Shaping a Minibinder for a DinB Family Protein

The starting design is an 86-residue helical minibinder that rests its first and third helices against a DinB family protein from a Chloroflexota bacterium. All structures and outcomes here come from prediction rather than measurement, so effects on binding are presumably reasonable guesses.

Target: MSDSETSRRWLMKALREASGEMYDLMMRALRDSMPDAEALINRAWRHETISAWQLGHLLFQDVEDLPLHDYEWLEQVNVPDCYEQLREWYSTREQISAVLYMISSFEWERTANHRFQGELSVESIVRSMHQTDLEILNTLRAQLQPT

Starting design: MSKKELNKFLRNFLASIAEYLQYFIDRVAASASDDDDDDEIEKREKIIEKAEKLKKKIEKLLDSDEDITKDVLKKLAKEQYEIVYQ

Structure prediction before any mutation:
Amino acid sequence: MSDSETSRRWLMKALREASGEMYDLMMRALRDSMPDAEALINRAWRHETISAWQLGHLLFQDVEDLPLHDYEWLEQVNVPDCYEQLREWYSTREQISAVLYMISSFEWERTANHRFQGELSVESIVRSMHQTDLEILNTLRAQLQPT
Amino acid sequence: MSKKELNKFLRNFLASIAEYLQYFIDRVAASASDDDDDDEIEKREKIIEKAEKLKKKIEKLLDSDEDITKDVLKKLAKEQYEIVYQ
């Protein structure tokens, strides 16, 4: 197994393992009225929604450029309440995880240009999801008391 | 993972394309000016008509119980790209 395949399997495992803990901690953050709980959930929800949109285009469109207006479009969508954002985030995570298990190595390397984010690949989007998970988890663990 | 979650991703992505097409239609319609000449009016109407037809095609497909194939989704996403990002 190549080093790239090992890293991708590790990323997929990391995303799946983080999803349960993140859901539980973000739900607890809401119930315990943690400062900035709603902002963290909105950050997770927005990032996951954008990632699903970009992955869909990378995997199912044959284009060199990603849609330029994904951030403008997202601002026009009705933002659900925080409990619904969390449920949608979790559901979207499950969907992305299923897609990632079914794509080939060539699909992982598919790229397109984004005006504001530069060149994106399936792999780079997944790494960004992982980094966002780590940042949110670090904040939640630091601010929520052990149970 | 499961074929059920993959199909859910494909259907939700297609639904997002339909929502984006409505956003695009609204933006194009809002760009109308009293100063537009006939060519600008016709071009705008043709773009809106194409986007509305594609949105309706997608909505009919989503209303069915049929699974969305990767090939159907690629075709529809390509049509959306050609309308929006020529």

Binder helix 1 runs from the target's V99 and M102, past G56 and W53, to W73. Helix 3 lies along the target's F60, Q61, V63 and P67. Each variant is made from and compared with the parent, the best design so far. All mutations are in the binder.

1. Problem: Would the L6N variant be preferred over the parent for engaging the target? Solution: No, the parent is predicted to bind far better. Binder L6 lies against the target's V99 and M102, and with asparagine the model finds no reliable placement for the binder. A polar amide probably suits this greasy patch poorly.

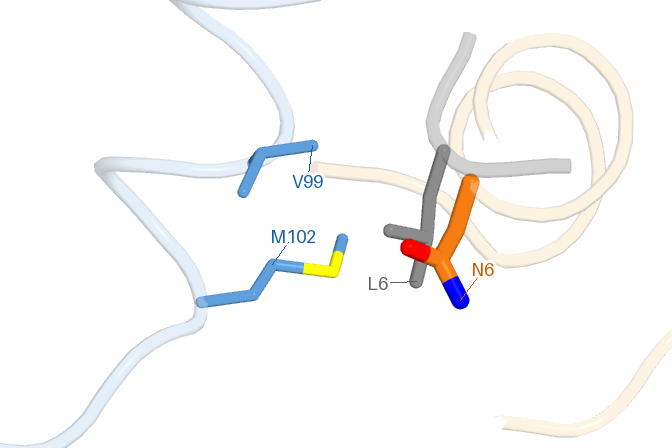
L6N beside target V99 and M102, overlaid on the parent's pose, with the old side chain gray, the new one orange and target residues blue. The close-ups each come from a single predicted structure, whose polar contacts are dashed; the discussion ignores those that don't recur across predictions.

2. Problem: Is the binder improved by M1S, Y20F, Y23L and R27K? Solution: It appears not; predicted binding worsens sharply. In the parent, M1 touches target R16, S97 and A98, while Y20, Y23 and R27 together cover target W53, H69, W73 and Q76. The variant has no dependable pose, and the loss cannot be assigned to one mutation.

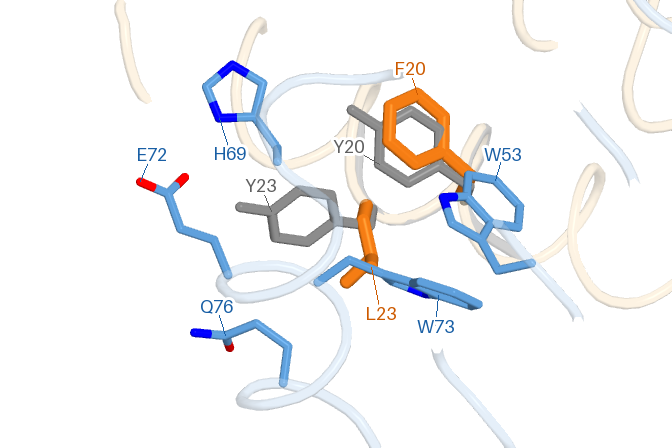
Y20F and Y23L overlaid on the parent's pose, with target W53, H69, E72, W73 and Q76.

3. Problem: If I17L went into the binder, would the complex be more or less stable? Solution: More stable, by prediction. Isoleucine only grazes the target's W53, whereas leucine settles against it. Branching farther from the backbone likely helps it reach the ring, and leucine also suits a helix. I17L is carried forward.

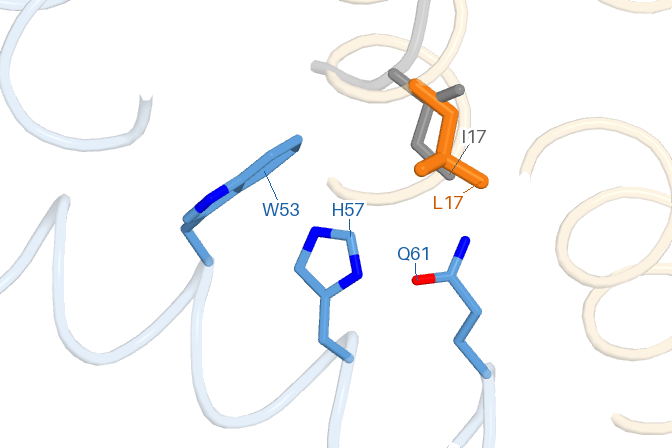
I17L with target W53, H57 and Q61.

4. Problem: Does the S16R variant retain less affinity than the parent? Solution: No, it is predicted to hold more. In this parent serine touches only target W53, while arginine reaches both W53 and W73. Its long chain and flat, charged tip plausibly suit tryptophan rings. Although binder L6 loses contact with target V99, and binder Y81 with target Q61, S16R joins the parent.

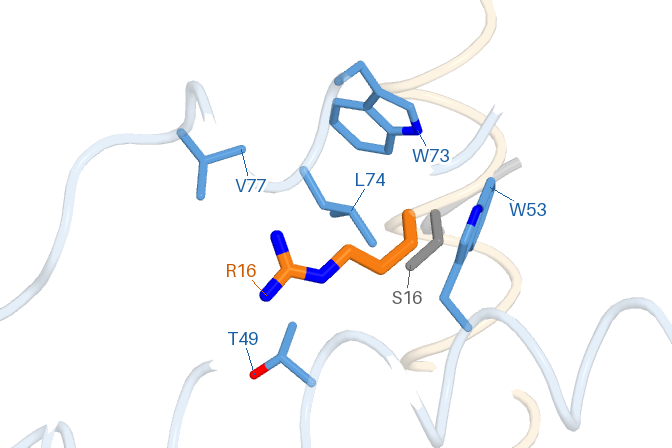
S16R with target T49, W53, W73, L74 and V77.

5. Problem: Would a variant with E5Y, A77N, Q80S and Y85M be preferred over the parent? Solution: No; neither is predicted to bind appreciably better. Y5 replaces a like-charge encounter with target E94 by packing on E94 and A98, and M85 still meets target P67. However, N77 and S80 give up the hydrogen bonds that A77's backbone and Q80 make to target Q61. Gains and losses may cancel, and the parent stays.

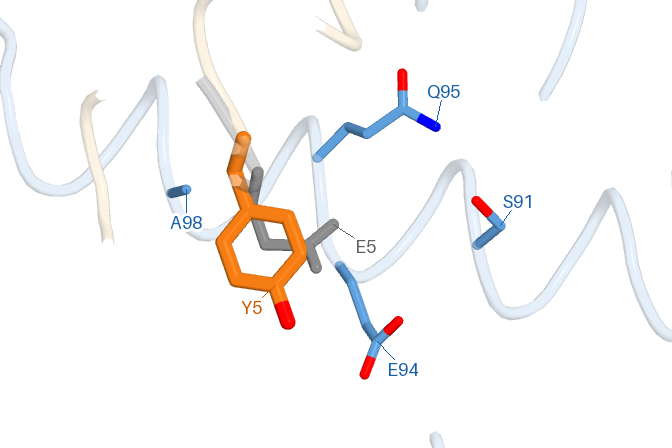
E5Y with target S91, E94, Q95 and A98.

6. Problem: Is the binder improved by Y20F alone? Solution: It appears not; modelled binding worsens. Either ring lies against target W53 and W73, and binder R16 even gains a salt bridge to target E88. The contacts do not explain the decline.

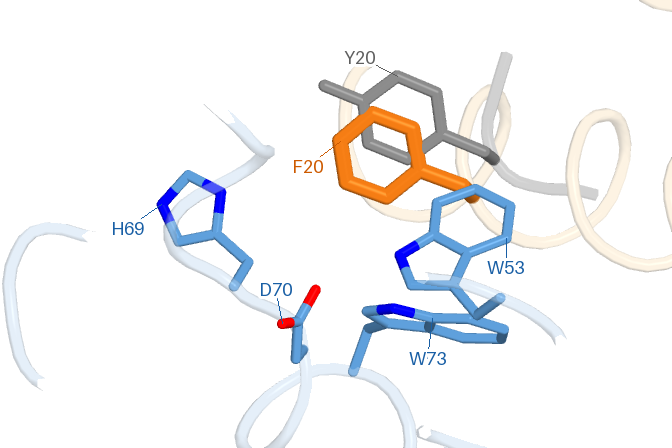
Y20F with target W53, H69, D70 and W73.

7. Problem: Would F13L make the complex more or less stable? Solution: Much less stable, according to the model. Binder F13 covers target W53, G56 and H57, and with leucine no trustworthy pose emerges. Glycine's lack of a side chain leaves room on the target helix, which a broad, flat ring probably fills better than leucine.

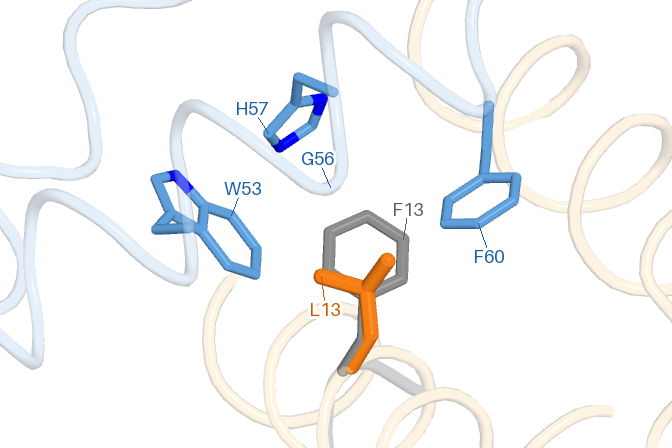
F13L with target W53, G56, H57 and F60.

8. Problem: Does the Y81E variant retain less affinity than the parent? Solution: Yes, it is expected to retain less. The tyrosine rests on target V63, while glutamate finds no lasting partner. Losing that nonpolar contact is the likely cost, and target D65 nearby may also disfavor an acid.

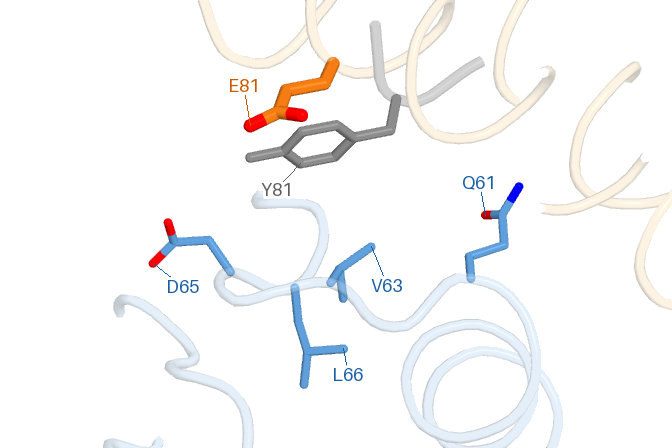
Y81E with target Q61, V63, D65 and L66.

9. Problem: Would a variant with L6A, R16N, E19I and Y85E be preferred? Solution: No, the parent is predicted to bind better. A6 touches target A98 instead of M102, and E85 loses tyrosine's contact with target P67. N16 still meets both target tryptophans, while I19, like the glutamate before it, only brushes W73. Binder Y20 also loses target W73, and F9 loses a backbone hydrogen bond to target Q95. Thinner packing may be responsible, but no single cause is isolated.

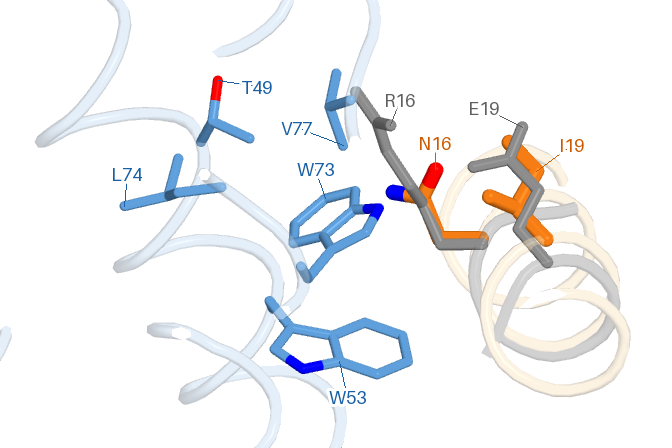
R16N and E19I with target T49, W53, W73, L74 and V77.

10. Problem: Is the binder improved by E5L, L6F, Y20F and A77V? Solution: It appears so, as predicted binding strengthens. L5 removes the like-charge pairing with target E94 and packs on E94 and A98. F6 spans target V99 and M102, where leucine reaches only M102. F20 adds target H69 to its tryptophan contacts, and V77 lies against target F60 and Q61.

Hydrogen bonds from binder positions 77 and 80 to target Q61 disappear, while binder K8 bonds to target S91 and binder K70 pairs with target E107. Broader nonpolar coverage plausibly helps, but the credit belongs to the set, especially since Y20F alone is unfavorable in the same parent. All four are carried forward.

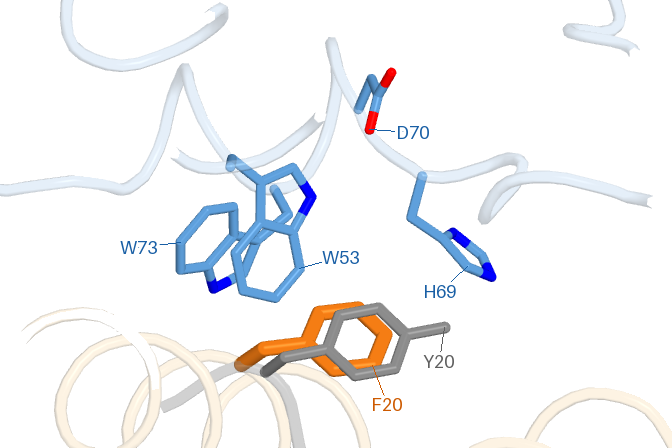
Y20F with target W53, H69, D70 and W73.

11. Problem: With F6G, K8P, Y81M and V84T, would the complex be more or less stable? Solution: Far less stable in the prediction, with no convincing pose. The parent's F6 covers target V99 and M102, its K8 meets target S91 and Q95, its Y81 rests on target V63, and its V84 skims target H69. Glycine and proline remove interface side chains and may also destabilize helix 1, though their effects are not tested separately.

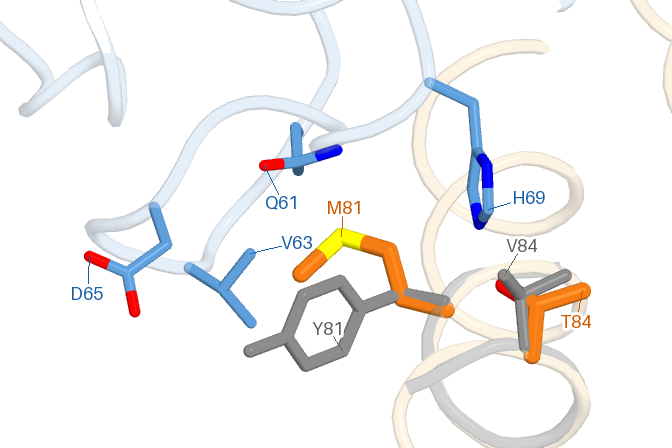
Y81M and V84T overlaid on the parent's pose, with target Q61, V63, D65 and H69.

12. Problem: Does the V77S variant retain less affinity than the parent? Solution: Yes, its computed affinity is lower. Valine touches target F60 and Q61, but serine keeps only Q61, and binder F13 also slips off F60. In this parent, a nonpolar side chain at 77 seems to support the packing around that target ring.

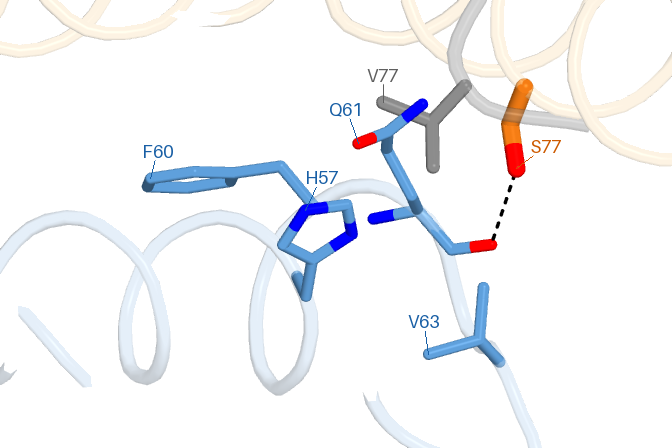
V77S with target H57, F60, Q61 and V63.

13. Problem: Would a variant with F6L, F13Y, R16W and Y81A be preferred? Solution: No, the parent is expected to bind much better. L6 loses target V99, and A81 loses target V63. Y13 hydrogen-bonds to target H57 and Q61 but leaves F60, while W16 adds target T49 and A52. The binder's K70 salt bridge to target E107 also goes. The new contacts apparently cannot offset the combined losses.

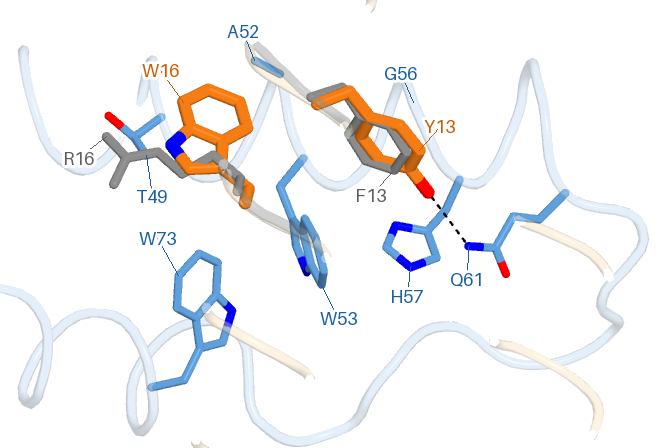
F13Y and R16W with target T49, A52, W53, G56, H57, Q61 and W73.

14. Problem: Is the binder improved by F6H, L10Y, F13V and K74A? Solution: It appears not; predicted binding falls steeply. H6 keeps target V99 and M102 and bonds to the backbone of A98. Y10 and A74 both keep target F60, and A74's backbone bonds to target Q61. V13, however, touches only target G56, giving up W53, H57 and F60. That makes F13V a likely suspect, in line with F13L, though it is not isolated here.

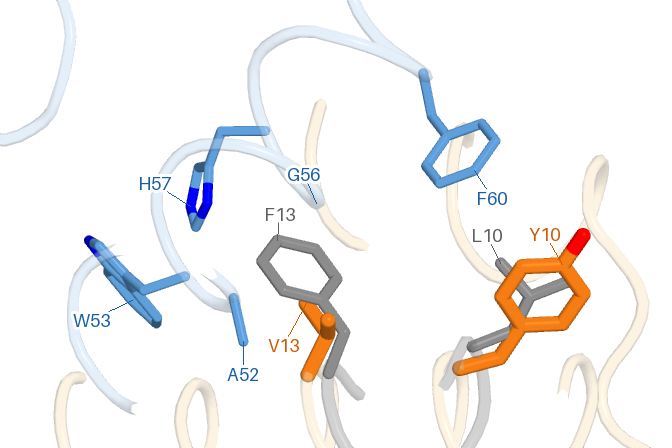
F13V and L10Y with target A52, W53, G56, H57 and F60.

15. Problem: Would M1W, R16F, L17G and K74R make the complex more or less stable? Solution: The model makes it much less stable. W1 keeps target Y101 but loses A98, and F16 adds target T49. G17 scarcely reaches target W53, while R74 trades packing on target F60 for a position near the like-charged R110. Binder F13 and F20 lose target F60 and W73, respectively. Lost packing, repulsion and a glycine in mid-helix could all contribute.

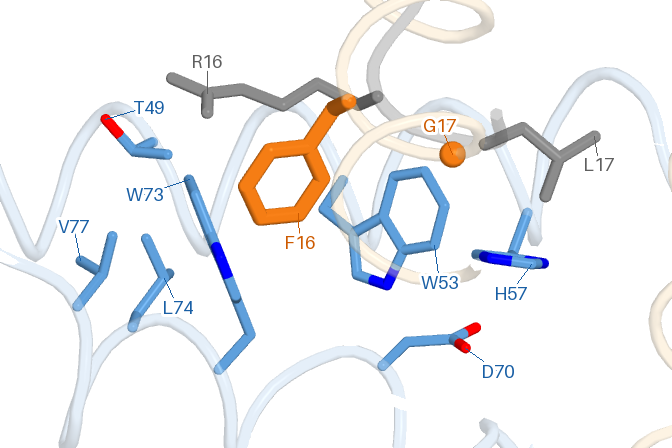
R16F and L17G with target T49, W53, H57, D70, W73, L74 and V77.

16. Problem: Does the E42K variant retain less affinity than the parent? Solution: No, it is predicted to retain about the same. Position 42 lies on binder helix 2, where neither side chain makes sustained contact with the target, so the charge reversal probably goes unfelt. The parent stays.

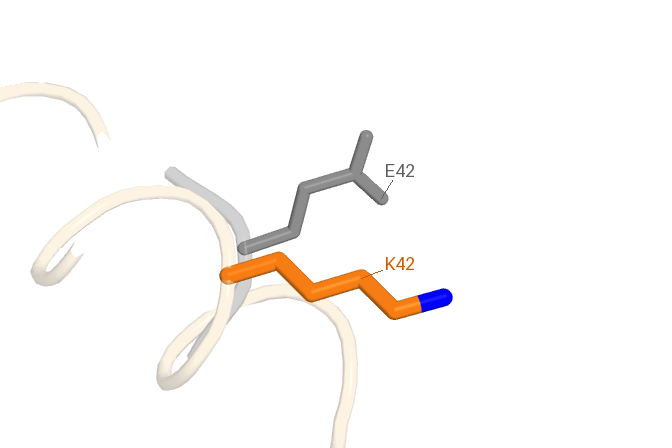
E42K, with no target residue close enough to be drawn.

The best design overall is variant 10, carrying E5L, L6F, S16R, L17L's parent mutation I17L, Y20F and A77V. It has a confidently modelled interface and is predicted to bind far better than the starting design.

Final design: MSKKLFNKFLRNFLARLAEFLQYFIDRVAASASDDDDDDEIEKREKIIEKAEKLKKKIEKLLDSDEDITKDVLKKLVKEQYEIVYQ

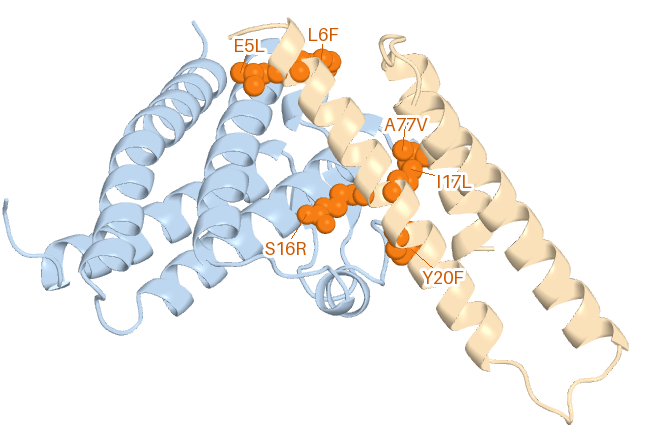
The whole final complex, with the target pale blue, the binder pale orange and the side chains that differ from the start as orange spheres.

What does this target want from a binder? The predictions favor a largely nonpolar face on helix 1, with phenylalanine at 13 over target W53, G56, H57 and F60, and a bulky hydrophobe at 6 against target V99 and M102. They favor arginine at 16 across the target's two tryptophans and leucine at 17 against W53. Leucine at 5 and phenylalanine at 6 and 20 are supported only as part of a set. Binder F9, L10 and N12 also sit in the interface, but are never varied alone.

On helix 3, the predictions favor valine over serine at 77, beside target F60, and tyrosine over glutamate at 81, on target V63. They disfavor a smaller, nonaromatic side chain at 13 and asparagine at 6. With less certainty, since these come in groups, they also discourage glycine or proline in helix 1 and trading nonpolar packing for extra hydrogen bonds.